The binder covers a patch of a Clostridium protein-tyrosine-phosphatase where helices meet neighbouring loops, mixing nonpolar side chains with charged groups and exposed backbone. It is a nanobody, with binding loops CDR1 to CDR3, and is numbered sequentially rather than by an antibody scheme. However plausible, all structures and binding effects here are computed, not measured.

Target: MNILFVCTGNTCRSCMAEAIFNYINDNKDICSRSVGLSIVKGSVTSLNSAEIVKSKLGLDLTKRKAIQCSKDDIKNSNIILTMTSHMKDMLISAFPEEKEKIFSLNEYVGVKGDIIDPYGGTITFYEKTFFDLEKSIRLLLEKLKGDRV

Starting binder: EVQLVESGGGLVQPGGSLRLSCAASGVTFSEYLMGWFRQAPGKGREFVATHYTSDTEGRTNYADSVKGRFTISRDNAGNSVYLQMNSLRAEDTAVYYCLFFVIADTPDTEGYGYWGQGTQVTVSS

Predicted starting complex, target first:
Amino acid sequence: MNILFVCTGNTCRSCMAEAIFNYINDNKDICSRSVGLSIVKGSVTSLNSAEIVKSKLGLDLTKRKAIQCSKDDIKNSNIILTMTSHMKDMLISAFPEEKEKIFSLNEYVGVKGDIIDPYGGTITFYEKTFFDLEKSIRLLLEKLKGDRV
Amino acid sequence: EVQLVESGGGLVQPGGSLRLSCAASGVTFSEYLMGWFRQAPGKGREFVATHYTSDTEGRTNYADSVKGRFTISRDNAGNSVYLQMNSLRAEDTAVYYCLFFVIADTPDTEGYGYWGQGTQVTVSS
């Protein structure tokens, strides 16, 4: 099972979501990747995001390159989880045949609101974004176990 | 680079109408999405209407809250979209952003989303 996390730039929210999911997940049959809808070519994980992930998970993302979302990423993923509802609606508008597998993360797990873009904020705001993602991803992993039972 | 020029916002009474316009220049893609998203104060940006264009099809999509009241259309001669907004309500008050979006065929193909600067629509008696 392939899970795809999606944000705009793939340097903050979605790469943190990928790191958190793969760190917590104990099911070898499930993996996650992340991409951006509109990346800056050659960009890497933001310094604040990399610092929070290193502090919380012990992982070094400082050289991780952003990945541009392609049509194949949409078609080959089993579940697509966007950081915001408007990103979900953009993807469903472009790929109506894939709509049954496209959700915002928080919608999928029953949490109100969106994962807010920390860009331009303080390290404290990036830390809050990490905790919000961790909460939603733990609910995601519980949901994935329940669906298999 | 794609550049977006949007217009048509304003103040209107409930039940009134407005027409938004968005012209895209620098479009080098044959397959793309254009449309409108809106953001009310203190809320997230929400979907309103989109027009998808490819070599083989053009299709529209609408948020449930605007179906039957709003109509998106495309200029056949150019890369412009229009949003005809009828039967306007107080809850339609927002900044309306034009979107141009294309998704890459491969990781090495450019795929980008561009937003306009927004145009204010205010529905107030």

Each design mutates the reference, the best binder so far, and is compared with it.

## Design 1

Binder L33 touches target S93, Y52 touches target A94, and I103 nestles among target C69, S70, K71, I74 and F95. Can I order L33F+Y52R+I103T without risking binding?

No, predicted binding drops sharply, and no reliable complex emerges. Added polarity or bulk may spoil nonpolar contacts, but no mutation can be singled out.

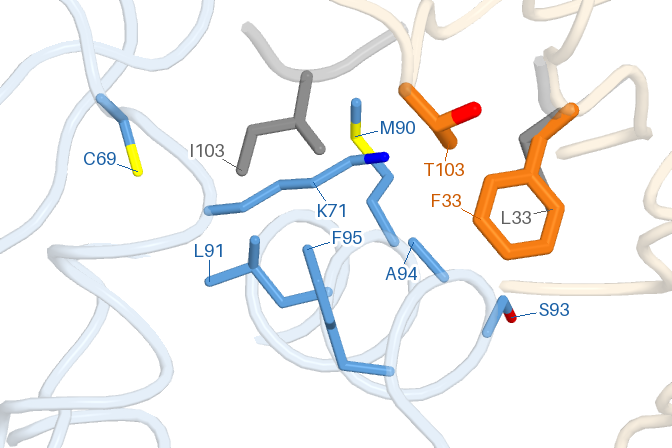
I103T and L33F (old side chains gray, new orange) overlaid on the reference pose near target C69, S93 and F95 (blue). Here and below, any dashes link polar atoms that lie close in one sampled model; some don't hold up in repeat predictions, and the text doesn't count them.

## Design 2

Binder Y52 touches target A94, while R59 meets target P96 and hydrogen-bonds to the S93 and A94 backbone. Binder G113's backbone bonds to target S38. Should Y52W+R59S+G113S enter affinity maturation?

No, it is predicted to undermine binding. W52 still touches target A94, but S59 loses contact, S113 only grazes the surface, and binder N61 releases target S93. Lost hydrogen bonds probably contribute.

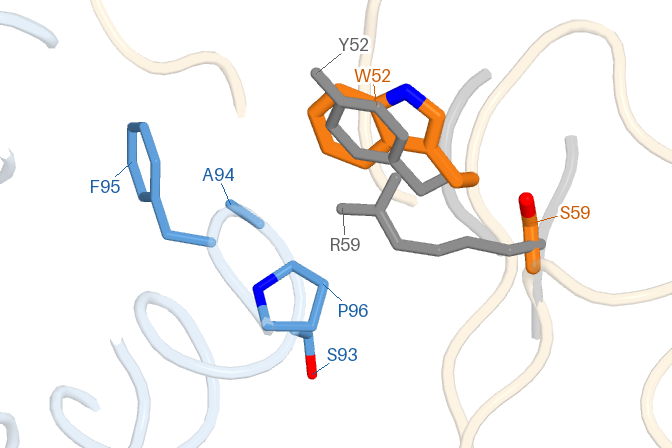
R59S and Y52W beside target S93, A94 and P96.

## Design 3

Binder A104 rests on target S70 and bonds backbone to backbone with K71. Would A104P be worth keeping?

No, modelled binding declines. P104 keeps both contacts and adds target Q68, but the binder shifts. Despite new backbone bonds elsewhere, its I103 leaves target C69 and I74, which may explain the cost here.

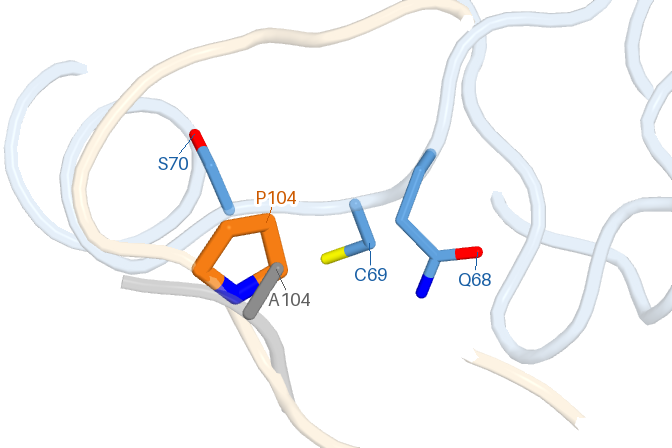
A104P beside target Q68 and S70.

## Design 4

Binder I103 lies against target C69, S70, K71, I74 and F95. Which way does I103V shift affinity?

Neither way: predicted affinity is about unchanged, and the reference stays. Valine, one carbon smaller, loses only target I74, suggesting that contact is dispensable.

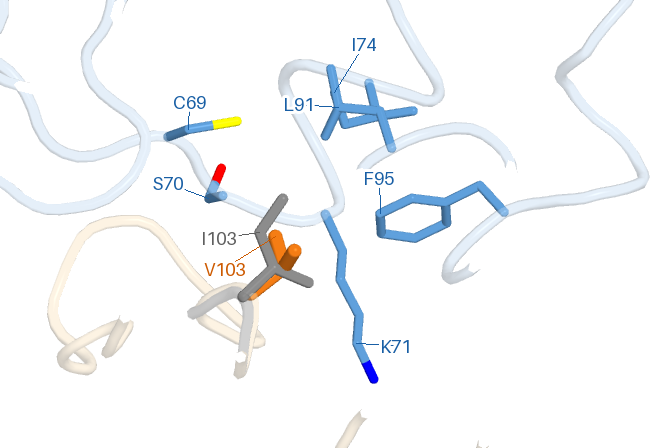
I103V among target C69, I74 and F95.

## Design 5

Binder Y52 and L99 contact target A94 and M90 respectively, and T106 skims target S70. Does Y52F+L99S+T106S cost any binding?

Yes, the predicted loss is large, leaving no dependable pose. Stripping leucine's nonpolar cover from target M90 is a plausible but unisolated cause.

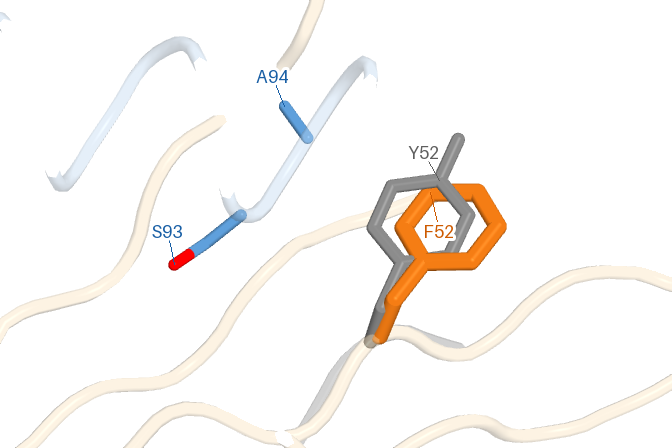
Y52F overlaid on the reference pose near target S93 and A94.

## Design 6

Binder R59 bonds to target S93 and A94, G111 brushes target L37, S38 and Q68, and G113 bonds to target S38. Is R59L+G111F+G113S likely to make the binder stickier?

No, it is predicted to be far less sticky and cannot be placed confidently. Leucine cannot replace arginine's hydrogen bonds, and substituting both glycines may crowd CDR3.

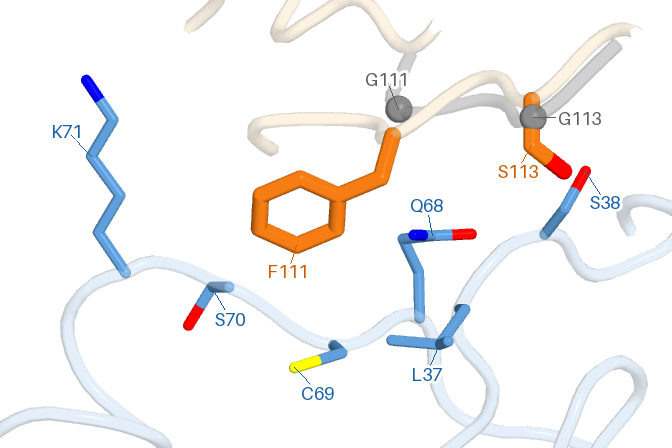
G111F and G113S overlaid on the reference pose near target L37, S38 and Q68.

## Design 7

Binder E110 makes no lasting target contact. Can I order E110Q without losing binding?

Yes, binding is expected to hold steady. Q110's amide hydrogen-bonds to the backbone of target I39, perhaps merely replacing a bond to water. The reference stays.

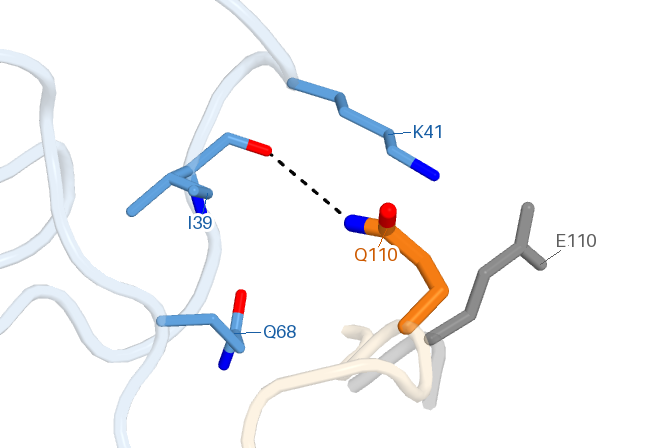
E110Q near target I39 and K41.

## Design 8

Binder E31 forms a salt bridge with target K71, L33 touches target S93, and P107 grazes target S70. Does E31D+L33Q+P107S belong in affinity maturation?

No, it severely undermines predicted binding. The pose moves, D31 loses the bridge, and Q33 bonds to target M90's backbone. Binder F37 and F47 leave target M90 and D89 respectively, so disrupted framework packing may contribute.

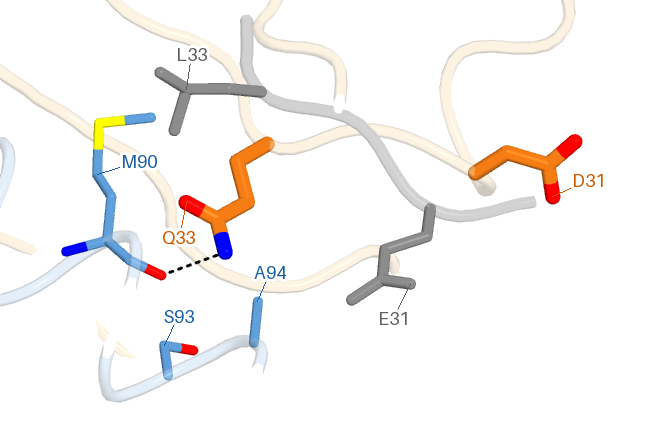
L33Q and E31D near target M90 and S93, with the old binder overlaid on the new pose.

## Design 9

Binder T106 and P107 lightly touch target S70, while T109 skims target Q68. If adopted, would T106S+P107L+T109L earn its place?

No, computed binding declines. Of the three, only L107 grazes the target, at Q68. Binder I103 slips from target C69 and S70 toward A94, which binder Y52 releases. These peripheral residues may help shape CDR3.

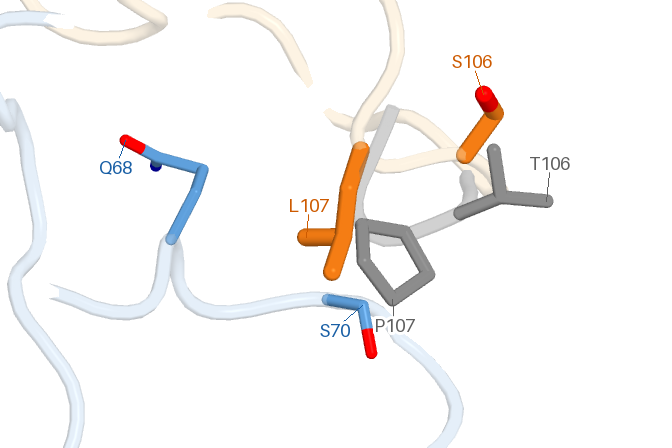
P107L and T106S near target Q68 and S70.

## Design 10

Binder G113's backbone hydrogen-bonds to target S38. In which direction does G113A move affinity?

Upward: predicted affinity rises greatly, making this the new reference. A113 keeps the bond and binder P107 settles against target S70, while binder N61 and I103 lose target S93 and I74 respectively. These contacts hardly explain the gain; alanine may steady the backbone without adding polarity or much bulk.

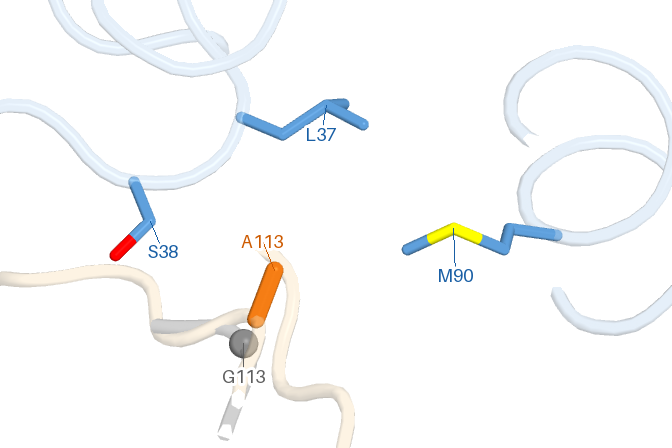
G113A beside target L37, S38 and M90.

## Design 11

Binder I103 now contacts target C69, S70, K71 and F95; A104 meets target Q68, S70 and K71; E110 has no steady partner. Does I103V+A104P+E110Q sacrifice any binding?

No, it gains predicted binding and becomes the reference. V103 keeps its partners, P104 retains target Q68 and K71, and Q110 bonds to target I39. Binder G111 gains a backbone bond to target Q68 as A113 loses its bond to target S38. None of these mutations helps the starting binder alone, so they may depend on each other or on A113.

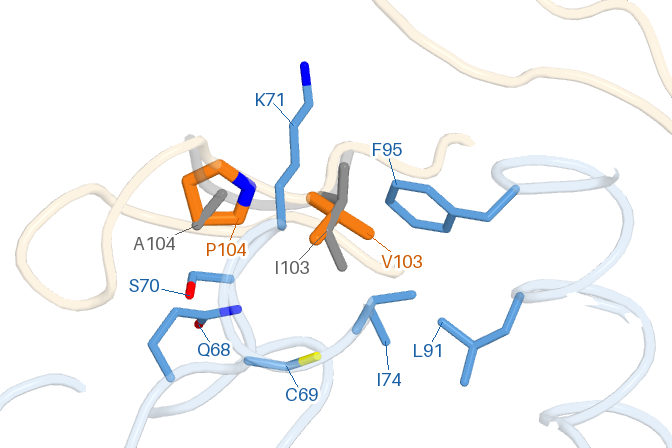
I103V and A104P near target Q68, K71 and F95.

## Design 12

Binder E31 pairs with target K71, V103 touches target C69, S70, K71 and F95, and P104 meets target Q68 and K71. Should E31D+V103F+P104A make the binder stickier?

No, it is modelled as much less sticky. D31 keeps the salt bridge and A104 the backbone bond, but F103 trades target S70 and K71 for L91 and A94. Binder G111 loses both its hydrogen bonds, possibly because the bulky ring displaces CDR3.

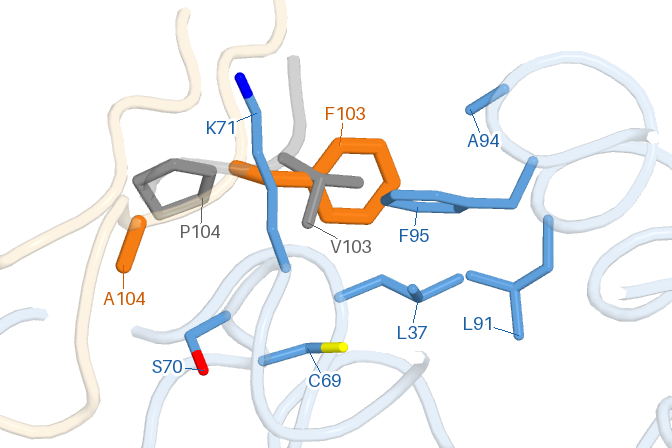
V103F and P104A near target C69, L91 and F95.

## Design 13

Binder V103 sits between target F95 and residues C69 to K71, D105 forms a salt bridge with target K71, and T109 brushes target Q68. Is V103K+D105Y+T109M safe to order?

No, expected binding plunges, with no trustworthy pose. Removing an acid and adding a positive charge near target K71 may turn attraction into repulsion.

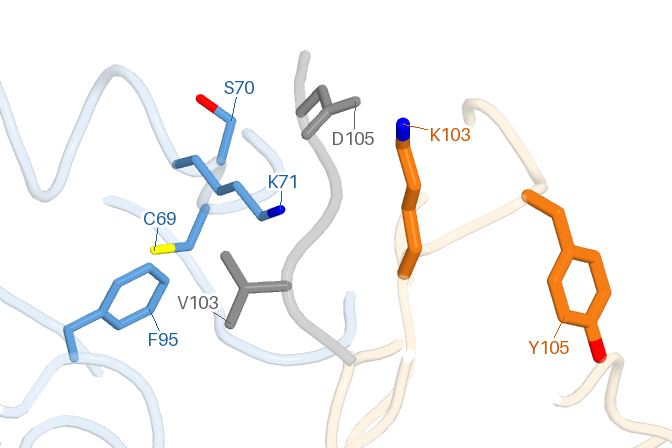
V103K and D105Y overlaid on the reference pose near target K71 and F95.

## Design 14

Binder T50 hydrogen-bonds to target S93, G111 bonds to target S38 and Q68, and A113 rests on target L37. Should T50P+G111E+A113Q advance to affinity maturation?

No, predicted binding suffers badly, and the binder's placement is uncertain. Proline lacks threonine's hydroxyl and may distort its strand, while the longer side chains may not fit.

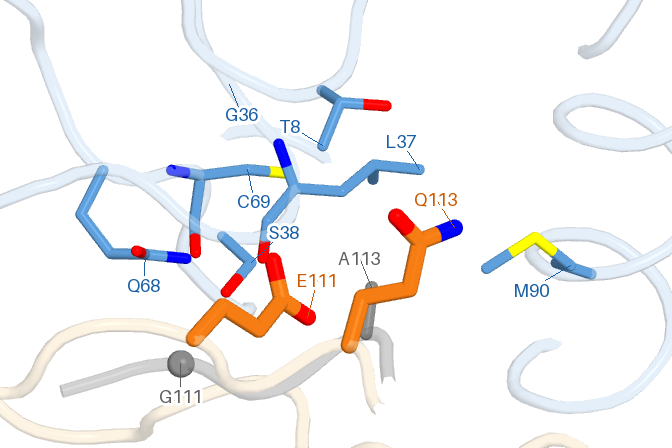
A113Q and G111E overlaid on the reference pose near target L37, S38 and Q68.

## Design 15

Binder T50 bonds to target S93, L99 touches target M90, and F101 covers target L37, M90, L91 and A94. Would T50Y+L99I+F101Y be worth retaining?

No, computed binding falls steeply. Y50 bonds to target H86, I99 keeps target M90, and Y101 bonds to target L37's backbone but leaves L91 and A94. Binder F37 also loses target D89 and M90. The new hydrogen bonds apparently cannot repay the lost packing.

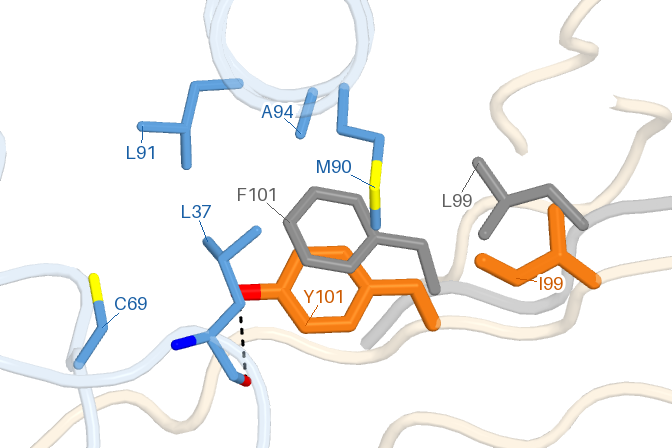
F101Y and L99I near target L37, M90 and L91.

## The resulting binder

Design 11 is best overall, carrying I103V+A104P+E110Q+G113A. It has a confidently modelled interface and far better predicted binding than the start.

Final binder: EVQLVESGGGLVQPGGSLRLSCAASGVTFSEYLMGWFRQAPGKGREFVATHYTSDTEGRTNYADSVKGRFTISRDNAGNSVYLQMNSLRAEDTAVYYCLFFVVPDTPDTQGYAYWGQGTQVTVSS

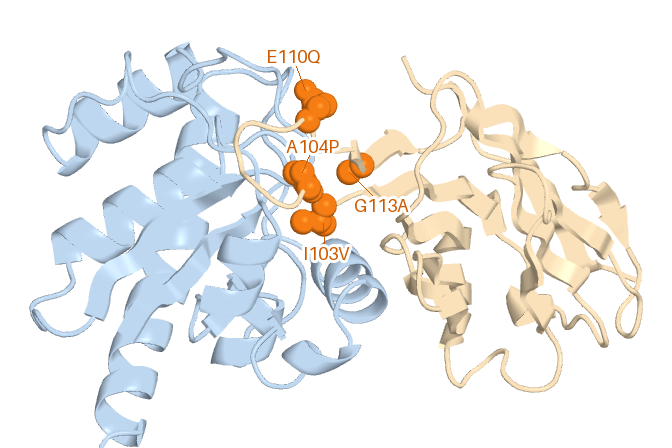
The final complex, with the target pale blue, the binder pale orange and mutated side chains as orange spheres.

The predictions favor nonpolar cover around target M90 from binder L99, F101 and framework F37 and W115. They favor keeping binder E31 and D105 acidic beside target K71, T50 and R59 hydrogen-bonded to target S93, and L33 and Y52 against target S93 and A94, though none of these positions is varied alone.

In CDR3, they favor alanine at 113, the clearest single gain, a branched aliphatic residue at 103, and glycine at 111. P104 and Q110 are favored only as part of the final combination. Judging from combined mutations, avoid charge, polarity or rings at 103, large side chains at 111 and 113, and hydrogen bonds bought at the expense of nonpolar packing.